The target is a resolvase/invertase-type recombinase catalytic domain-containing protein.

Target sequence: MVSGEVSSGQGSGRRPLRVAIAARVSTKEKEQDPETQLRPLREHVARQENAELIGEFVDRASADDLRGRREWRRLLELAQARQVDLIVVWRLDRAFRSVLDGAQTLKQLRAWGCGLRSLQEPWIDTTTPFGEALFYITVAWAQQG

Starting minibinder sequence: MSPEEKALRDFERKVMEKFGGYLEKLKNGEMTEEEFEEFFKEASEFMEENYEFLKKNYKKFLQ

The two are predicted to dock like this:
């Protein structure tokens, strides 16, 4: 069955989109409950027709703490193995620490046939030039402010 | 085409005209420090002016 490089939104693809959700909470806050991010993320995936939630990837680390972001790294490895079609995060600052980090990761995900969506920045759609432009502009804005 | 659709199409064109060059260089690793500073400034000004418009209208950009 050919569904066009895992882009299942374009046709009558029969296999479900394999969706992963990712969350990150800071270790410096007194207590942060990742369920605040995960609950709406689960609901988002559940409402999407022809989608399967394949995993939840949660880190308790700052965005800069690459060693502490073990689950994010595991998720990217699964995407590299072509086992993930879409990653959904609550907000871009849960995933990326900078514009350069975002650009590098997005280039990798595209090569691996994996999309990226953010619930709090829904104008981002990395499958179009316009949506990709809004991604970089949004991350640059967040990095400055 | 409705006036709303035309406005959204015009918005999309303006974004690509204003930022397309920066984005090409960013993806190719060709941005200078001066270009990064310009991009950050322009991106911040753009988002400050357009955040509410984007939040209100994003579904119309997503076919």

Every structure and binding effect here comes from computation, not measurement.

## Mutant 1: F39T

The F39T mutant's affinity probably sinks far below that of the starting design, our baseline. On the binder's second helix, F39 nestles against target residues V99, Y136, I137 and A140. With threonine, no reliable bound arrangement emerges, presumably because a small polar side chain cannot fill this hydrophobic space. We keep F39.

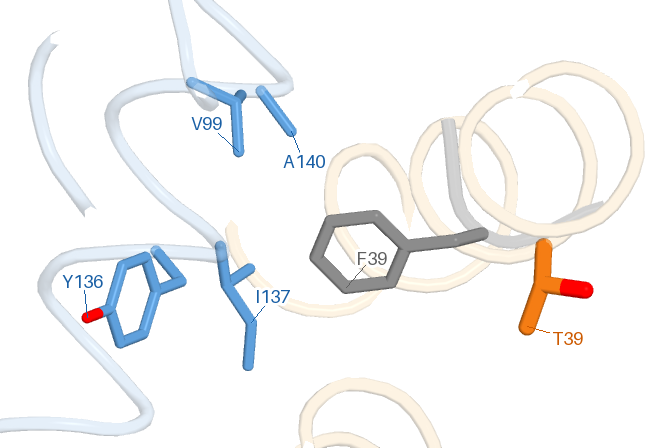
F39T laid onto the earlier pose, with the old side chain gray, the new one orange, and target residues V99, Y136, I137 and A140 blue. Dashes in these pictures mark polar contacts in a single prediction; the text follows the consensus of the predictions, so the two can differ.

## Mutant 2: E12I

Once E12I is made, the predicted interaction is strengthened. This first-helix position touches the target's F130 both before and after, but isoleucine likely suits the aromatic ring better than charged glutamate does. The binder's M47 also picks up the target's W123. This mutant becomes our baseline.

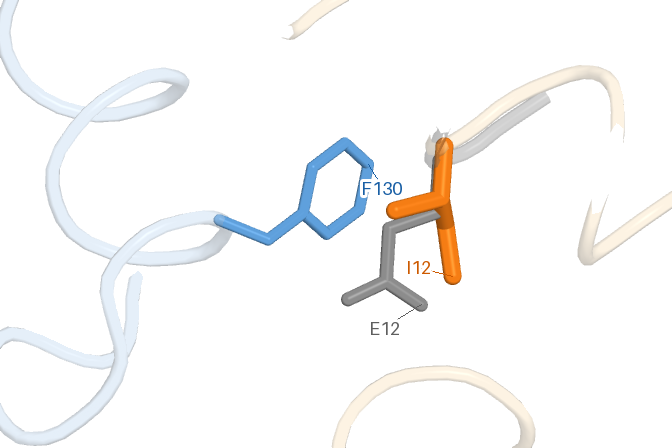
E12I beside the target's F130.

## Mutant 3: L23I and E48L

For L23I with E48L, the prediction is much weaker binding. In the baseline, first-helix L23 rests on the target's A133 and Y136, while second-helix E48 only grazes its W141. The mutant cannot be placed reliably, and we cannot tell which substitution is responsible, so the baseline stands.

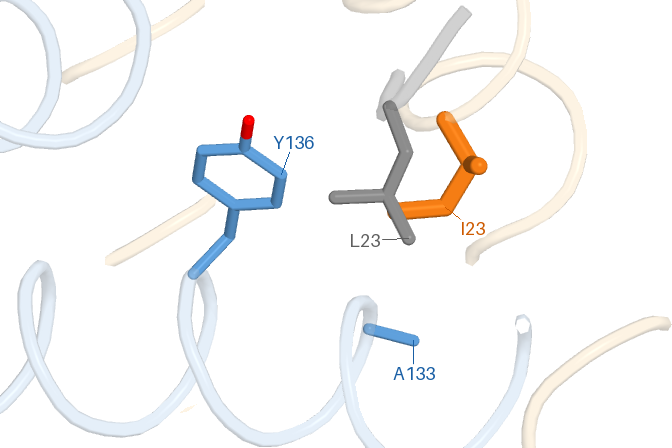
L23I laid onto the earlier pose, by target residues A133 and Y136.

## Mutant 4: F40E

Predicted affinity for F40E goes down. From the second helix, F40 spreads across the target's V99, A140, Q143 and Q144, whereas glutamate holds only A140. Elsewhere, binder residues M16, F46 and L54 let go of target residues F130, I137 and L134, respectively. Reduced packing plausibly explains the drop, and F40 stays.

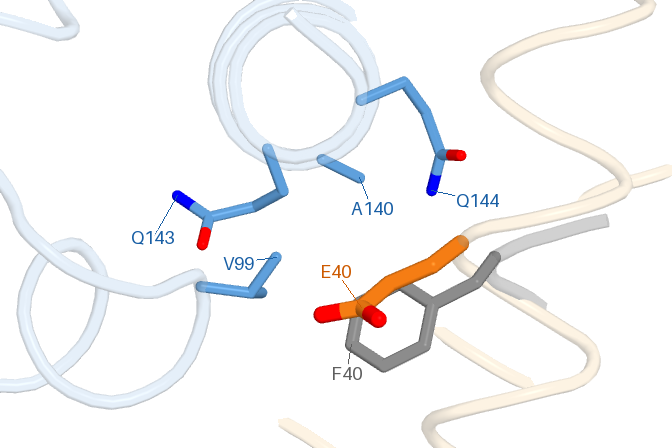
F40E with target residues V99, A140, Q143 and Q144.

## Mutant 5: F40E and E48D

With F40E and E48D, the binder is predicted to engage the target about as strongly as the baseline does. E40 again holds only the target's A140, but D48 hydrogen-bonds to its W141, and the binder's S44 meets its Q144. These gains may offset the missing ring and the contacts lost by the binder's L26, F46 and L54. We adopt neither substitution.

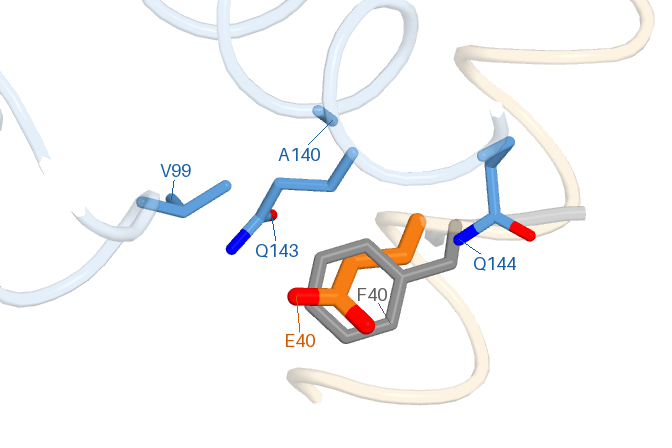
F40E in this mutant, facing the target's V99, A140, Q143 and Q144.

## Mutant 6: M31I

The M31I mutant's affinity is expected to fall below the baseline. Neither side chain at this loop position keeps in touch with the target. The binder's F36 gains the target's V99 while the binder's L26 loses the target's A103, which doesn't clearly explain the decline. We retain methionine.

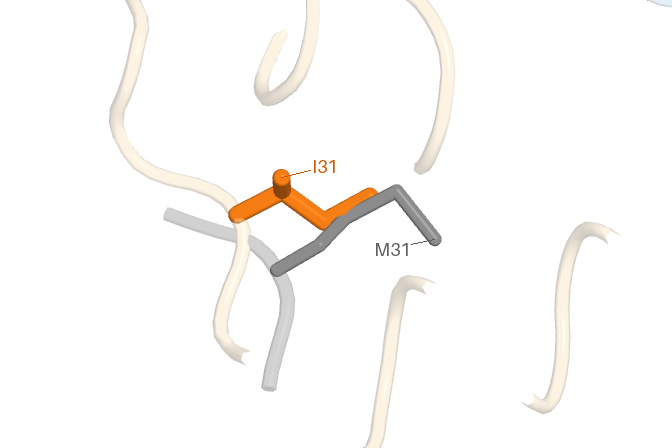
M31I, with no target residue near enough to draw.

## Mutant 7: L23I and F40E

Once L23I and F40E are made, the modelled interaction is roughly preserved. I23 keeps leucine's contacts with the target's A133 and Y136, while E40 merely brushes the surface that F40 covered. The binder's F46 loses the target's I137, and the binder's E48 gains a hydrogen bond to the target's W141. Since F40E alone fares worse, L23I appears to compensate, but the baseline doesn't change.

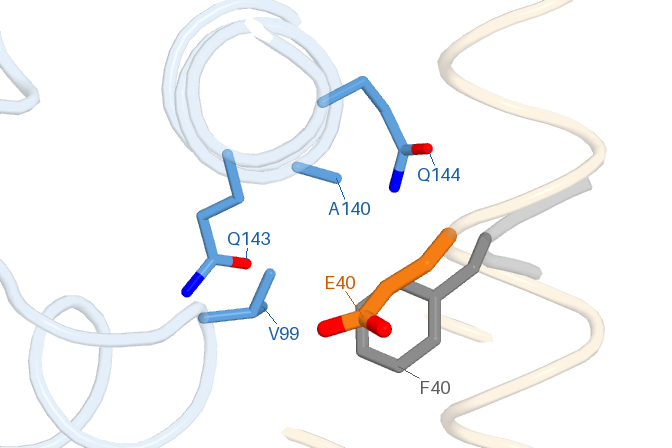
F40E near the target's V99, A140, Q143 and Q144.

## Mutant 8: F36H and Y58I

For F36H with Y58I, computed binding is sharply weakened. Toward opposite ends of the second helix, F36 lies against the target's L100, and Y58 against its P122 and W123. The mutant finds no dependable fit. Added polarity at 36, the lost ring at 58, or both could be responsible, and we discard the pair.

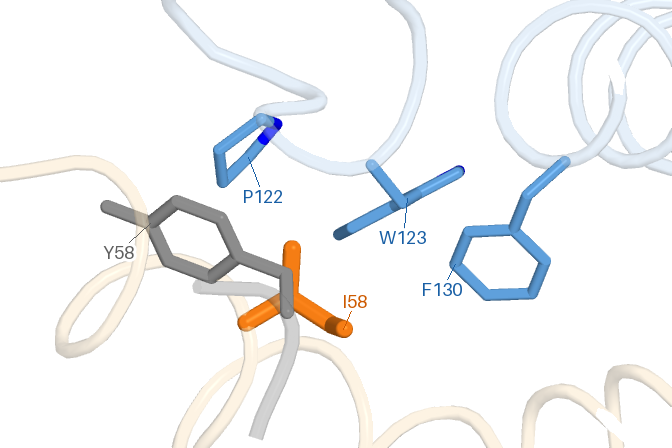
Y58I with target residues P122, W123 and F130.

## Mutant 9: R9Q

Predicted affinity for R9Q stays about the same. That makes sense, since neither residue at this first-helix position has a lasting target contact. The binder's E48 gains a hydrogen bond to the target's W141 without evident benefit. We stay with R9.

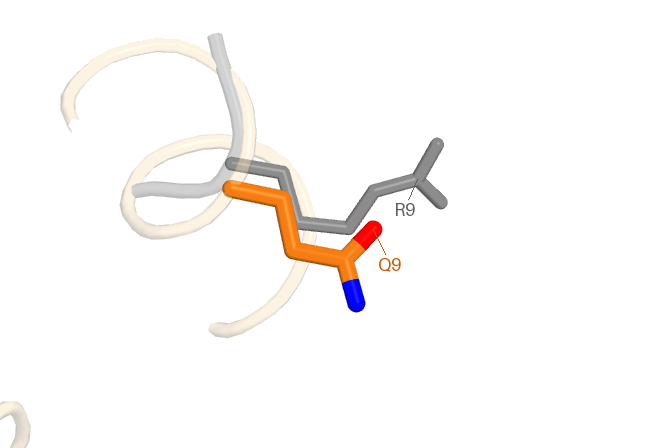
R9Q, with no target residue close enough to show.

## Mutant 10: M47L and F61V

With M47L and F61V, the binder is expected to engage far less strongly. Both sit on the second helix, where M47 reaches the target's W123, I137 and W141, and F61 meets its F130. No convincing complex forms, although both replacements are hydrophobic, so size or shape probably matters at one position or both. We keep neither.

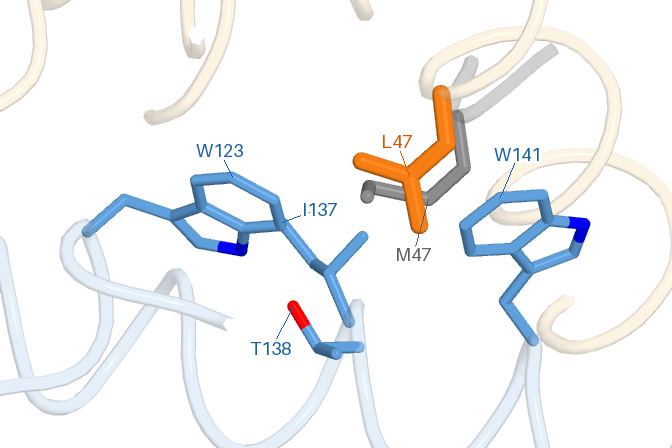
M47L among the target's W123, I137, T138 and W141.

## Mutant 11: M47N and L54E

With M47N and L54E, modelled affinity drops far below the baseline. The binder's L54, on the second helix, normally touches the target's L134 and shares its W123 with the binder's M47. The mutant has no reliable placement, and we reject it. Burying an amide and a charge here is likely costly, though we cannot separate their effects.

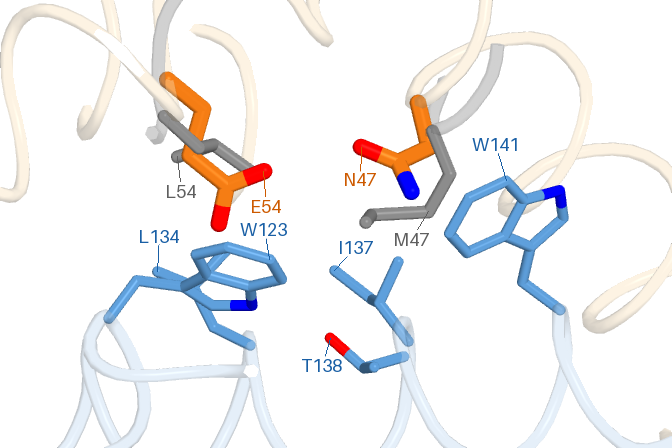
M47N and L54E laid onto the earlier pose, with target residues W123, L134, I137, T138 and W141.

## Mutant 12: S44V and L54E

Once S44V and L54E are made, the predicted interaction is severely undermined. Second-helix S44 only skims the target's W141 and Q144 in the baseline, and the mutant's contacts are too uncertain to read. The recurrence of L54E casts suspicion on a charge beside the target's W123 and L134, without isolating it. The baseline holds.

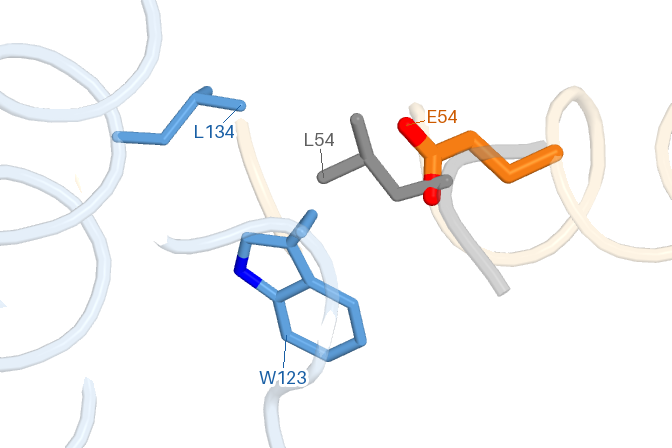
L54E laid onto the earlier pose, beside the target's W123 and L134.

## Mutant 13: F40Y and F46Y

For F40Y with F46Y, the prediction is a large loss of binding. Second-helix F46 leans on the target's L134 and I137, while F40 covers the patch around its A140. Each tyrosine adds just a hydroxyl, yet no trustworthy complex results. Either hydroxyl might crowd the interface or be buried without a partner, so both phenylalanines stay.

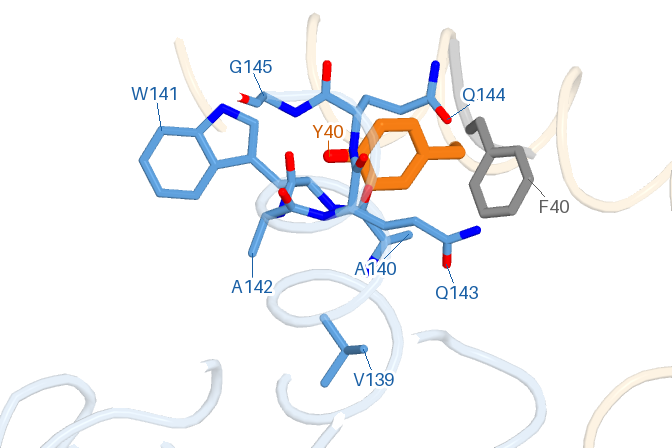
F40Y laid onto the earlier pose, along target residues V139 through G145.

## Mutant 14: M16F and F61R

Predicted affinity for M16F with F61R falls steeply. First-helix M16 fits against the target's P129, F130 and A133, and the binder's F61 also touches that F130. The mutant settles into no clear position, perhaps because of rigid bulk at 16, charge at 61, or both. We set it aside.

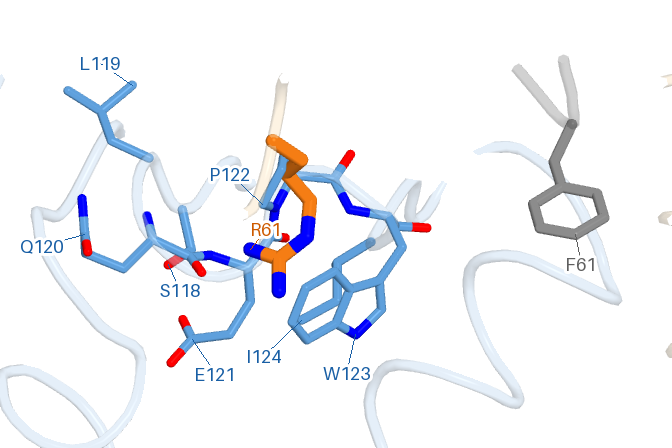
F61R laid onto the earlier pose, near target residues S118 through I124.

## Mutant 15: I12A and S44I

With I12A and S44I, the binder is predicted to engage less strongly. A12 still touches the target's F130, and I44 sits against its W141 and Q144 more fully than serine does. Alanine may cover too little of the ring, or isoleucine may suit the partly polar site at 44 poorly, but the contacts don't decide it. Neither is carried forward.

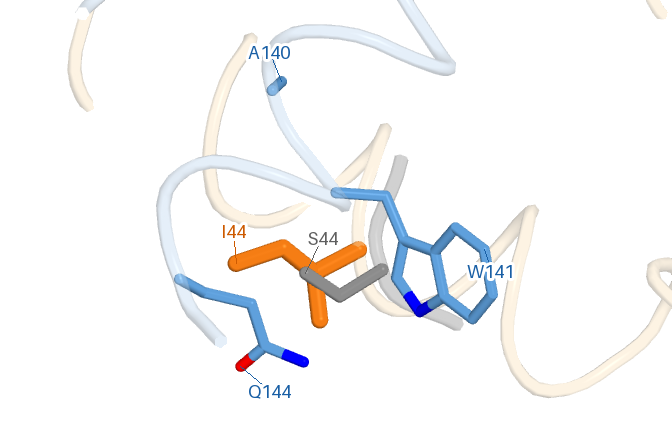
S44I with target residues A140, W141 and Q144.

## Mutant 16: F61H

The F61H mutant's affinity is expected to sink far below the baseline. Histidine leaves the target's F130 and only grazes its P122. Binder residues F46, M47 and L54 also lose target residues I137, W123 and L134, respectively. This lone substitution suggests that a nonpolar ring at 61 steadies the wider interface, and we keep F61.

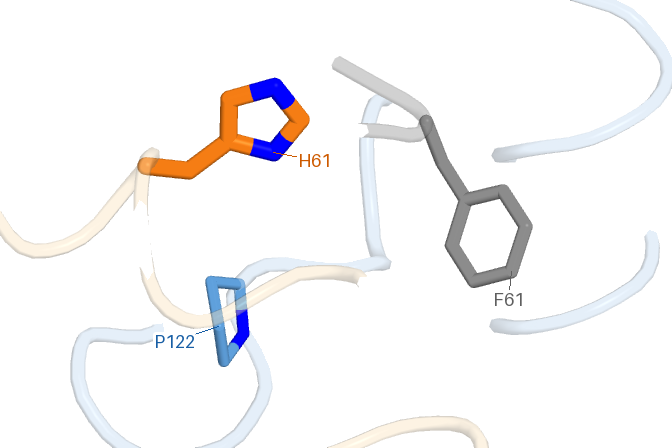
F61H near the target's P122, with the old binder laid onto the new pose.

## Mutant 17: L23I and S44K

Once L23I and S44K are made, the computed interaction grows stronger. I23 retains the target's A133 and Y136, K44 lies against its W141, and the binder's F40 gains a backbone hydrogen bond to the target's Q144. Lysine's long, positively tipped chain may suit the tryptophan ring better than serine, though neither substitution can take sole credit. We keep both.

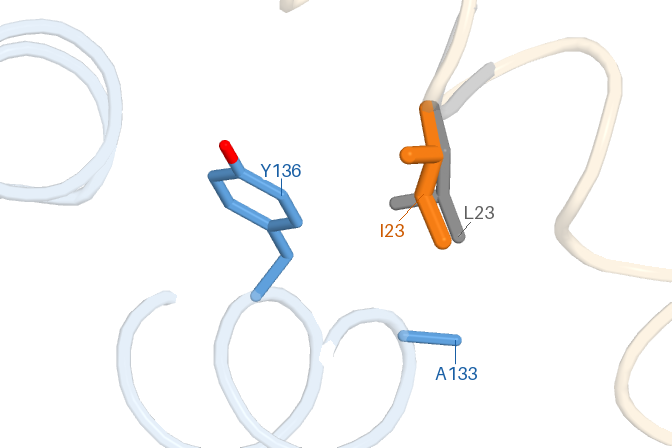
L23I against the target's A133 and Y136.

## What this target wants

The best design carries E12I, L23I and S44K. Its interface is confidently modelled, and its predicted binding is far better than the starting design's.

Final sequence: MSPEEKALRDFIRKVMEKFGGYIEKLKNGEMTEEEFEEFFKEAKEFMEENYEFLKKNYKKFLQ

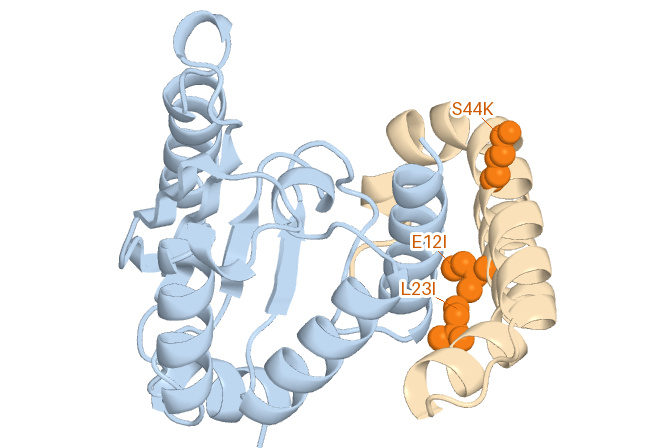
The final complex, with the target pale blue, the binder pale orange, and side chains that differ from the start as orange spheres.

The predictions favor a closely fitted hydrophobic face. The clearest evidence supports phenylalanine at binder positions 39 and 40, around the target's A140, and isoleucine at 12 and phenylalanine at 61, against its F130.

Paired substitutions suggest, less directly, keeping the binder's aromatic F36, F46 and Y58 and its nonpolar M16, M47 and L54. They also favor isoleucine at 23, by the target's A133 and Y136, together with lysine at 44, by its W141.

The predictions discourage shrinking the central side chains or making them polar or charged, even though other changes can offset F40E. They also counsel caution with mild-looking swaps, such as the paired tyrosines at 40 and 46, or M31I in a loop with no steady target contact.